Engineer: The target is a bacterial plasmid stabilization system protein: MKYSFHPEAEIEFIEAIEYYEERESGLGYDFAIEVYSAIERMIAFPKAWPIIEEDIRRSLVRRFPYGILYSAEKEGVCIVAVMHLHREPKYWKHRI

The starting nanobody, numbered sequentially along its chain, is: EVQLVESGGGLVQPGGSLRLSCAASGRTSRTLSYGWFRQAPGKGRELVASIFVGDDMTYYPDSVEGRFTISRDNAKRMVYLQMNSLRAEDTAVYYCAARVLTRRFELIDYWGQGTQVTVSS

This is the structural model for those sequences.
Amino acid sequence: MKYSFHPEAEIEFIEAIEYYEERESGLGYDFAIEVYSAIERMIAFPKAWPIIEEDIRRSLVRRFPYGILYSAEKEGVCIVAVMHLHREPKYWKHRI
Amino acid sequence: EVQLVESGGGLVQPGGSLRLSCAASGRTSRTLSYGWFRQAPGKGRELVASIFVGDDMTYYPDSVEGRFTISRDNAKRMVYLQMNSLRAEDTAVYYCAARVLTRRFELIDYWGQGTQVTVSS
Repeated sequence: MKYSFHPEAEIEFIEAIEYYEERESGLGYDFAIEVYSAIERMIAFPKAWPIIEEDIRRSLVRRFPYGILYSAEKEGVCIVAVMHLHREPKYWKHRI
Repeated sequence: EVQLVESGGGLVQPGGSLRLSCAASGRTSRTLSYGWFRQAPGKGRELVASIFVGDDMTYYPDSVEGRFTISRDNAKRMVYLQMNSLRAEDTAVYYCAARVLTRRFELIDYWGQGTQVTVSS
């Protein structure tokens, strides 16, 4: 059971970490912990969250206005986006 | 760096119970989760329980669900595995593991040395 990041999703994750760490020391680590905790739950329960479009599912990040968009694949999960919830709803579609 | 030391392994009869302990030391403040894994001879290492530090959510595979319970005592930096209704197929070396977020925001795993559990009459 493994996971991978789409390159643009990884960039989003890193940028969000930097944004929160700049706001408050340690907040970026809190954000990263919540994202990785959500990913661990996706790996354990890959179909627990409903499909929102074209086999992509969304899990919300605790404490932060982010969602993680992923696909449940045979060998694990693929993280398609680390999405701020106020972005255009389908901006990520080219990644699939 | 995190260090993990398991204890509590031993010989037990089928149907019996055993409690494993894992003492965690070092830089534990960035630990995401703790887990218990086991490895039987000639097999790969498999997860048998995990607990998330943030909310104490637990996970168990079907093979041990209802029989094994993971718990923590944060003040003592201890992680426990209560194993009930033990079966011969539970015989393995049991490892405590910690998944830790690095300063580069990457996950790494730390492992203990393992403790042997043998279920046999």

Analyst: All structures and binding outcomes here come from computational prediction, not from measurement.

Engineer: The first design changes the binder's leucine 101 to phenylalanine and phenylalanine 105 to tyrosine, both in CDR3. Leu101 rests against the target's Ala32 and Tyr36, while Phe105 contacts Ile17 and Tyr29 and has a backbone hydrogen bond to Tyr36. What happens?

Analyst: Predicted binding is weaker, so the starting sequence remains the baseline. No reliable pose emerges. Both side chains grow, and crowding is plausible, but this design cannot separate their effects.

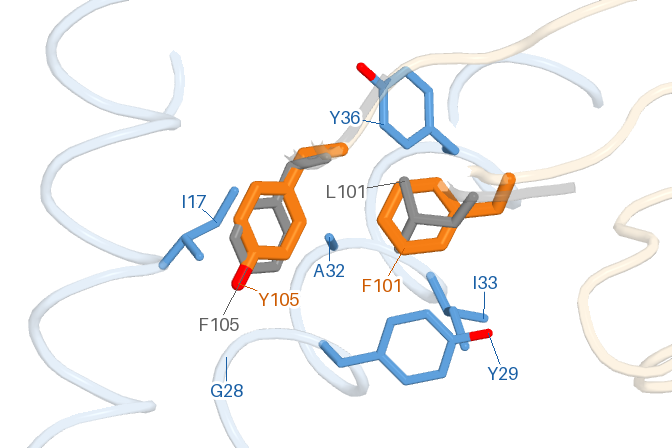
Leucine 101 to phenylalanine and phenylalanine 105 to tyrosine near the target's Ile17, Tyr29, Ala32 and Tyr36, with old side chains gray, new ones orange and target residues blue. In every panel, a dashed line is a polar contact in that particular model; the text goes by what most predictions agree on, which may be fewer bonds.

Engineer: What about tyrosine 59 to phenylalanine in CDR2, with threonine 102 to glutamate in CDR3? Tyr59 lies against the target's Ala44 and Phe45, and Thr102 only grazes its Tyr29.

Analyst: The pair is predicted to be helpful and becomes the baseline. Both positions keep their contacts, and the binder's Arg30 now reaches the target's Ile33. Dropping a hydroxyl may suit the nonpolar Ala44 and Phe45 patch, but either edit could be responsible.

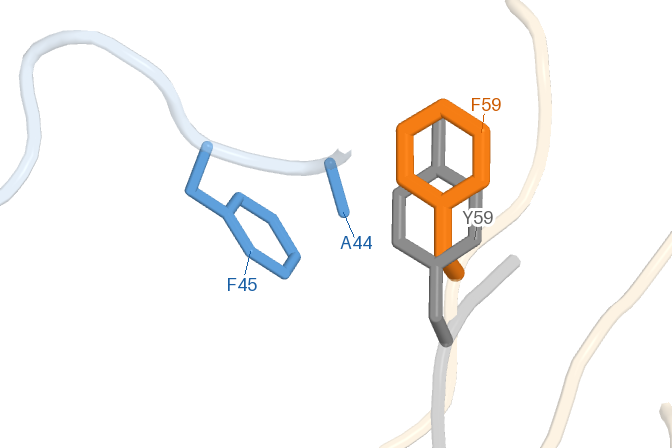
Tyrosine 59 to phenylalanine beside the target's Ala44 and Phe45.

Engineer: Next come arginine 30 to asparagine in CDR1 and aspartate 55 to tyrosine in CDR2. Arg30 leans on the target's Tyr29 and Ile33, and Asp55 forms salt bridges with its Arg41 and Arg62.

Analyst: This design is predicted to bind far more weakly and is discarded. It has no dependable placement on the target. Losing the negative charge opposite two arginines is a likely cause, though the edit at 30 may contribute.

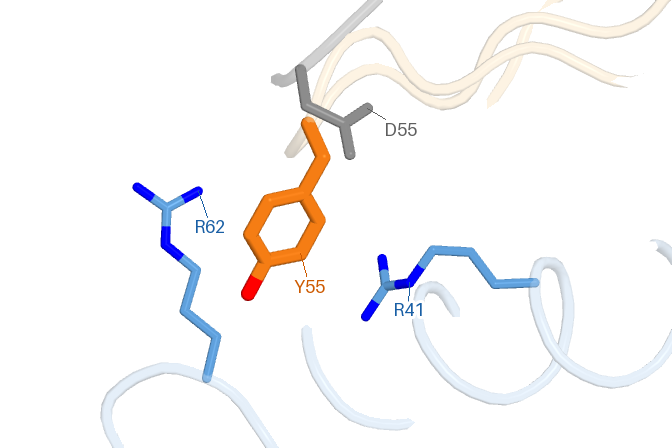
Aspartate 55 to tyrosine with the target's Arg41 and Arg62.

Engineer: Gly54 in the binder's CDR2 makes no consistent target contact. How does glycine 54 to tryptophan fare?

Analyst: It is computed to be unfavorable, and the baseline stays. The pose is too uncertain to read contacts from. In this version of the binder, the loop may struggle to accommodate a large ring in place of flexible glycine.

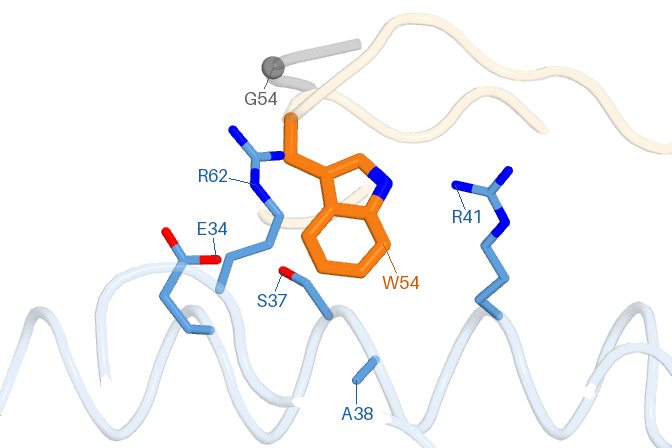
Glycine 54 to tryptophan near the target's Glu34, Ser37, Ala38, Arg41 and Arg62.

Engineer: And phenylalanine 105 to aspartate? In the baseline, that ring sits against the target's Ile17, Gly28 and Tyr29.

Analyst: Predicted binding is much weaker, so Phe105 stays. No convincing complex forms. A short, charged side chain probably covers this hydrophobic patch poorly and pays a cost for shedding water there.

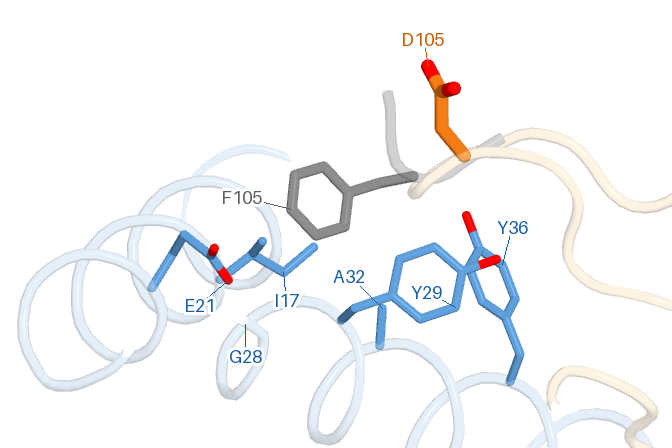
Phenylalanine 105 to aspartate amid the target's Ile17, Glu21, Gly28 and Tyr29.

Engineer: Now take arginine 30 to phenylalanine, valine 53 to isoleucine, arginine 103 to asparagine and phenylalanine 105 to tryptophan. Arg30 contacts the target's Tyr29 and Ile33, Val53 has no stable partner, Arg103 brushes Tyr29, and Phe105 covers Ile17, Gly28 and Tyr29.

Analyst: Together they are predicted to be harmful, and none is kept. Trp105 spreads across the target's Ile14, Ile17, Glu21 and Tyr29, with a backbone hydrogen bond to Tyr36. Phe30 touches only Tyr29, while contacts at 53 and 103 are unchanged. Elsewhere, the binder's Ser33 loses its hydrogen bond to Glu40, and Leu101 loses the target's Ile33. The wider reach at 105 may come at the expense of fit elsewhere, but no single edit can be blamed.

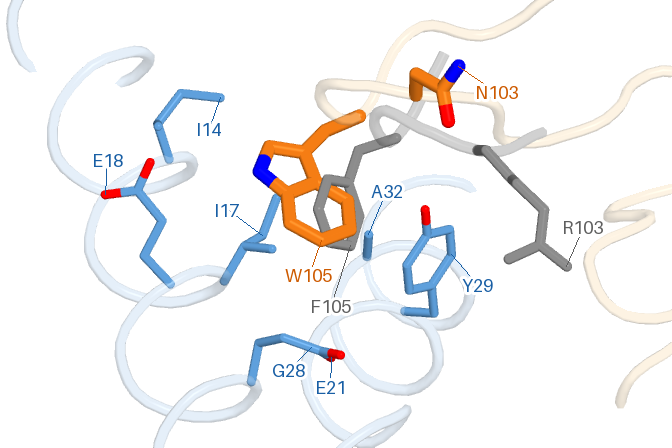
Phenylalanine 105 to tryptophan and arginine 103 to asparagine near the target's Ile14, Ile17, Glu21 and Tyr29.

Engineer: Leu107 in the binder's CDR3 presses against the target's Tyr36. What does leucine 107 to isoleucine do?

Analyst: The design is predicted to bind much more weakly, so leucine is retained. No trustworthy pose remains. Isoleucine has the same atoms but branches nearer the backbone, which suggests that shape matters here as well as hydrophobicity.

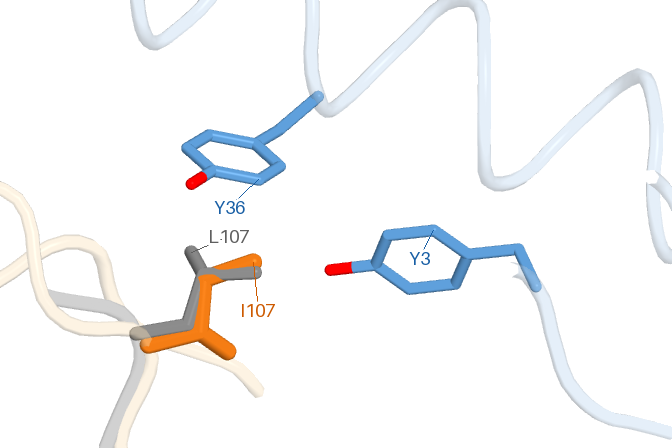
Leucine 107 to isoleucine beside the target's Tyr3 and Tyr36.

Engineer: Consider phenylalanine 52 to aspartate, phenylalanine 59 to tryptophan, phenylalanine 105 to tryptophan and leucine 107 to valine. On the target, Phe52 contacts Glu40 and Arg41, Phe59 meets Ala44 and Phe45, Phe105 covers Ile17, Gly28 and Tyr29, and Leu107 touches Tyr36.

Analyst: The combination is computed to be strongly unfavorable and is dropped. Its position on the target is unresolved. Asp52 could repel Glu40, and Val107 branches early like isoleucine, but the effects are entangled.

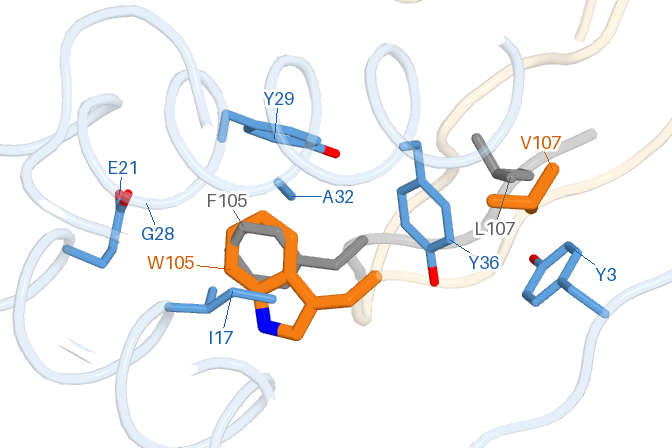
Phenylalanine 105 to tryptophan and leucine 107 to valine near the target's Ile17, Tyr29 and Tyr36.

Engineer: What about phenylalanine 105 to tyrosine alone, at the same patch of Ile17, Gly28 and Tyr29 on the target?

Analyst: It is predicted to be harmless but offers no clear gain, so Phe105 stays. Tyr105 holds on to Ile17 and Tyr29 and shows a backbone hydrogen bond to Tyr36. The hydroxyl seems tolerated. That casts suspicion on Phe101 in the first design, although the baseline has since changed.

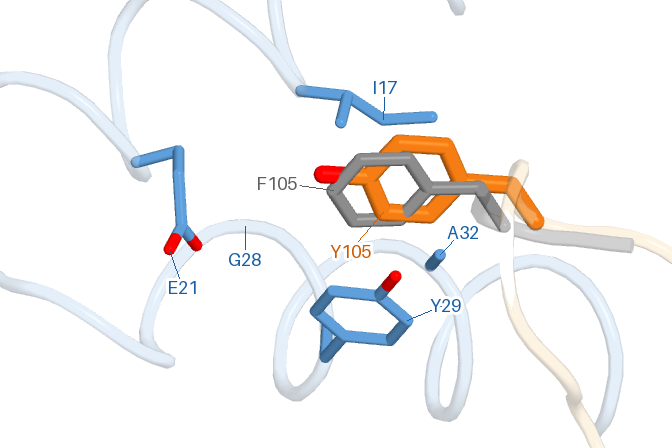
Phenylalanine 105 to tyrosine among the target's Ile17, Glu21, Gly28, Tyr29 and Ala32.

Engineer: Suppose aspartate 55 to tyrosine comes with phenylalanine 105 to isoleucine. Asp55 pairs with the target's Arg41 and Arg62, and Phe105 lies on Ile17, Gly28 and Tyr29.

Analyst: Predicted binding is far weaker, and the baseline holds. There is no reliable pose to inspect. Both designs carrying Tyr55 lose heavily, which points toward the missing charge and leaves the effect of Ile105 unknown.

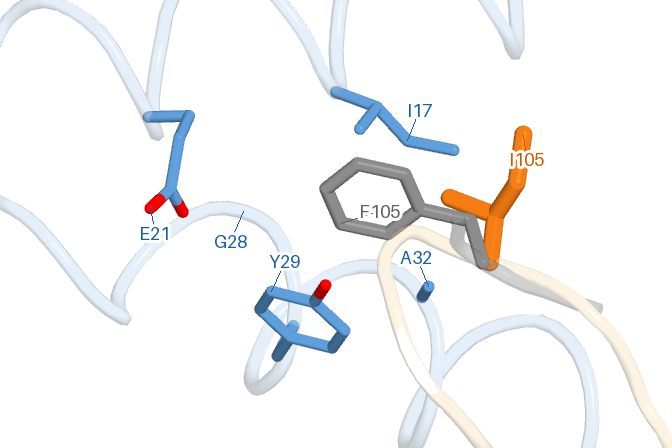
Phenylalanine 105 to isoleucine, overlaid on the baseline pose near the target's Ile17, Gly28 and Tyr29.

Engineer: Then how about just aspartate 55 to asparagine, opposite the target's Arg41 and Arg62?

Analyst: That is predicted to be very harmful, so Asp55 stays. The binder finds no settled position. Asparagine is nearly the same size and can still form hydrogen bonds, so the negative charge is probably what counts.

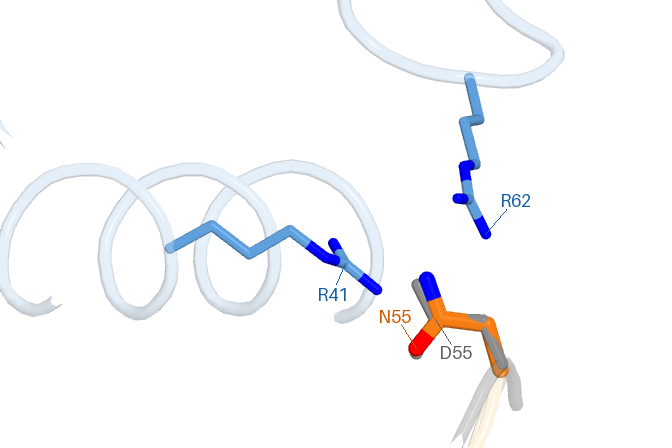
Aspartate 55 to asparagine, overlaid on the baseline pose with the target's Arg41 and Arg62.

Engineer: Another design pairs aspartate 55 to glycine with glutamate 102 to serine. Asp55 has those two salt bridges, while Glu102 only skims the target's Tyr29.

Analyst: It is predicted to bind far more weakly, and neither edit carries forward. Again the pose is uncertain. Large, similar-sized and tiny neutral replacements at 55 all accompany steep losses, so Ser102 need not be involved.

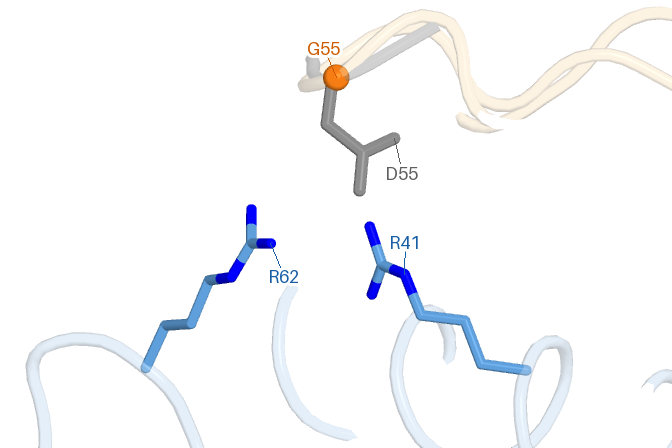
Aspartate 55 to glycine, overlaid on the baseline pose beside the target's Arg41 and Arg62.

Engineer: In CDR1, the binder's Ser33 makes a hydrogen bond to the target's Glu40. What follows from serine 33 to isoleucine?

Analyst: Predicted binding is stronger, and this becomes the baseline. The new isoleucine has no consistent target contact, and Asp55 loses its salt bridge to Arg62. The contacts don't explain the gain. Isoleucine might support the binder's own loops, but that is a guess.

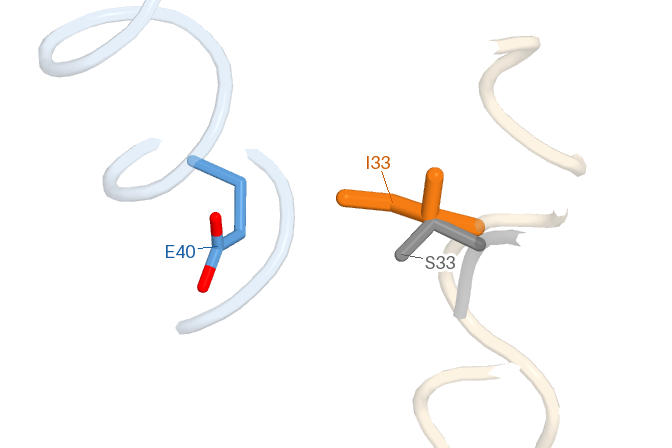
Serine 33 to isoleucine near the target's Glu40.

Engineer: Next are phenylalanine 52 to valine, phenylalanine 59 to leucine, arginine 104 to tyrosine and leucine 107 to valine. Phe52 rests on the target's Glu40 and Arg41, Phe59 on Ala44 and Phe45, and Leu107 on Tyr36. Arg104 hardly reaches Tyr29.

Analyst: This set is computed to be highly unfavorable and is left behind. It yields no credible pose. Three contacting side chains shrink at once, probably leaving gaps, though their separate costs are unknown.

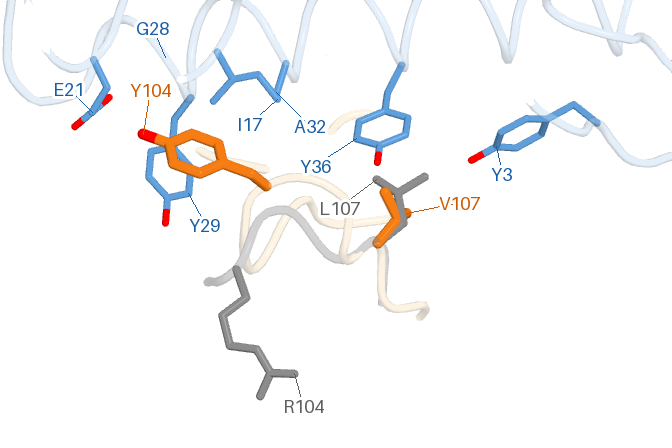
Arginine 104 to tyrosine and leucine 107 to valine, overlaid on the baseline pose near the target's Tyr3, Tyr29 and Tyr36.

Engineer: What about arginine 30 to glycine, where the binder's arginine lies along the target's Tyr29 and Ile33?

Analyst: The edit is predicted to be helpful and joins the baseline. Gly30 only brushes those residues, but the binder's Leu32 gains contact with the target's Ile33, and Leu101 gains a backbone hydrogen bond to Tyr29. Phe105 loses a backbone hydrogen bond to Tyr36. Removing the long side chain may let neighboring residues settle closer. The earlier Asn30 and Phe30 came with other edits, so they offer no clean comparison.

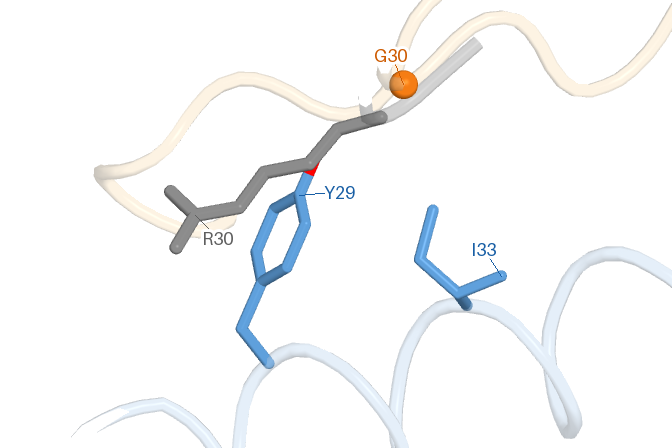
Arginine 30 to glycine beside the target's Tyr29 and Ile33.

Engineer: Now combine glycine 54 to tryptophan, phenylalanine 59 to tyrosine, phenylalanine 105 to leucine and isoleucine 108 to threonine. Gly54 and Ile108 have no stable target contacts. Phe59 meets the target's Ala44 and Phe45, and Phe105 covers Ile17, Gly28, Tyr29 and Ala32.

Analyst: This design is predicted to bind more tightly, and all four edits enter the baseline. Trp54 forms a hydrogen bond to the target's Glu34 and lies against Ser37, Ala38, Arg41 and Arg62. Tyr59 keeps the same partners, Leu105 retains Ile17 and Tyr29, and Thr108 makes no regular contact. The binder's Leu32 also gains Glu40, and Phe52 gains Phe45.

Tryptophan can donate a hydrogen bond and stack against arginines, which suits this surface. Yet alone it weakened predicted binding in an earlier baseline, so any benefit seems to depend on the accompanying edits or on the binder's Gly30 and Ile33. None of the four can claim sole credit.

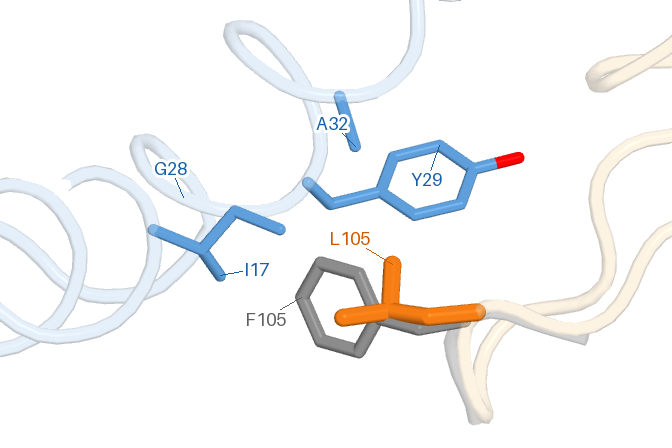
Phenylalanine 105 to leucine with the target's Ile17, Gly28, Tyr29 and Ala32.

Engineer: And leucine 107 to glycine, where the leucine still contacts the target's Tyr36?

Analyst: Predicted binding is much weaker, so Leu107 stays. No dependable pose is found. Glycine removes the side chain altogether, and together with the isoleucine result this suggests that Tyr36 needs leucine's particular reach and shape.

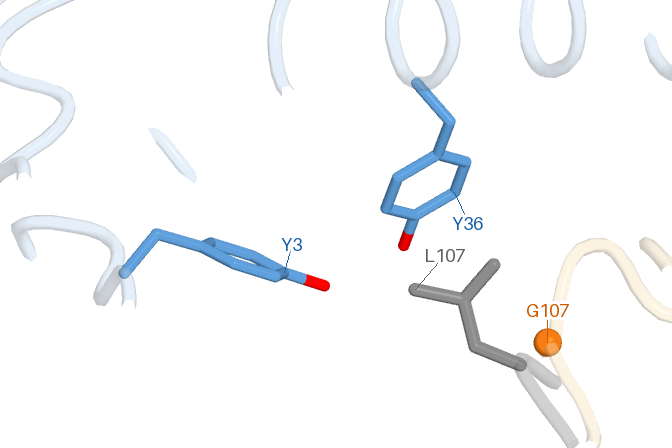
Leucine 107 to glycine, overlaid on the baseline pose near the target's Tyr3 and Tyr36.

Engineer: Which design is best overall?

Analyst: The current baseline, which has a confidently modelled interface and is predicted to bind far more tightly than the start. It carries Gly30, Ile33, Trp54, Glu102, Leu105 and Thr108, with position 59 back at tyrosine: EVQLVESGGGLVQPGGSLRLSCAASGRTSGTLIYGWFRQAPGKGRELVASIFVWDDMTYYPDSVEGRFTISRDNAKRMVYLQMNSLRAEDTAVYYCAARVLERRLELTDYWGQGTQVTVSS

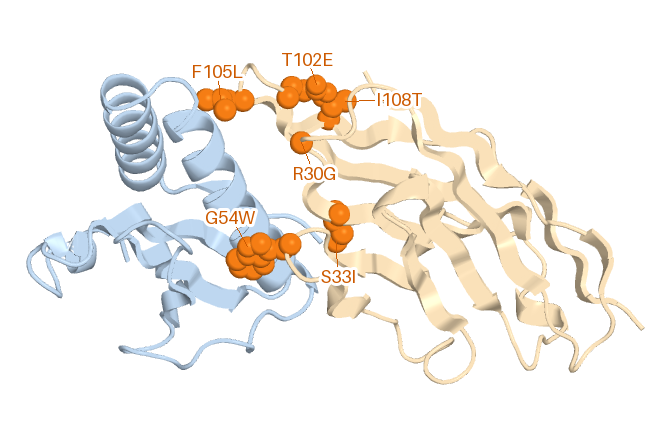
The whole final complex, with the target pale blue, the binder pale orange and side chains that differ from the start as orange spheres.

Engineer: So what does this target want from a binder?

Analyst: The predictions favor hydrophobic coverage of its helical face, backed by paired charges. The clearest requirements are the binder's Asp55 opposite the target's Arg41 and Leu107 against its Tyr36. The binder's Leu32 and Leu101 cover the target's Ile33 and Tyr36, while Arg99 pairs with Glu40. Phe52, Met57 and an aromatic ring at 59 cover the region around Arg41, Ala44 and Phe45, though these roles rest mainly on modelled contacts.

Binder position 105 suits an uncharged, largely hydrophobic side chain against the target's Ile17 and Tyr29, with phenylalanine, tyrosine and leucine all fitting in at least one context. Glycine at 30 and isoleucine at 33 are favored despite little direct contact, and tryptophan at 54 appears useful only in the company of other edits. The predictions argue against neutralizing 55, putting aspartate at 105, and shortening 107 or moving its branch toward the backbone.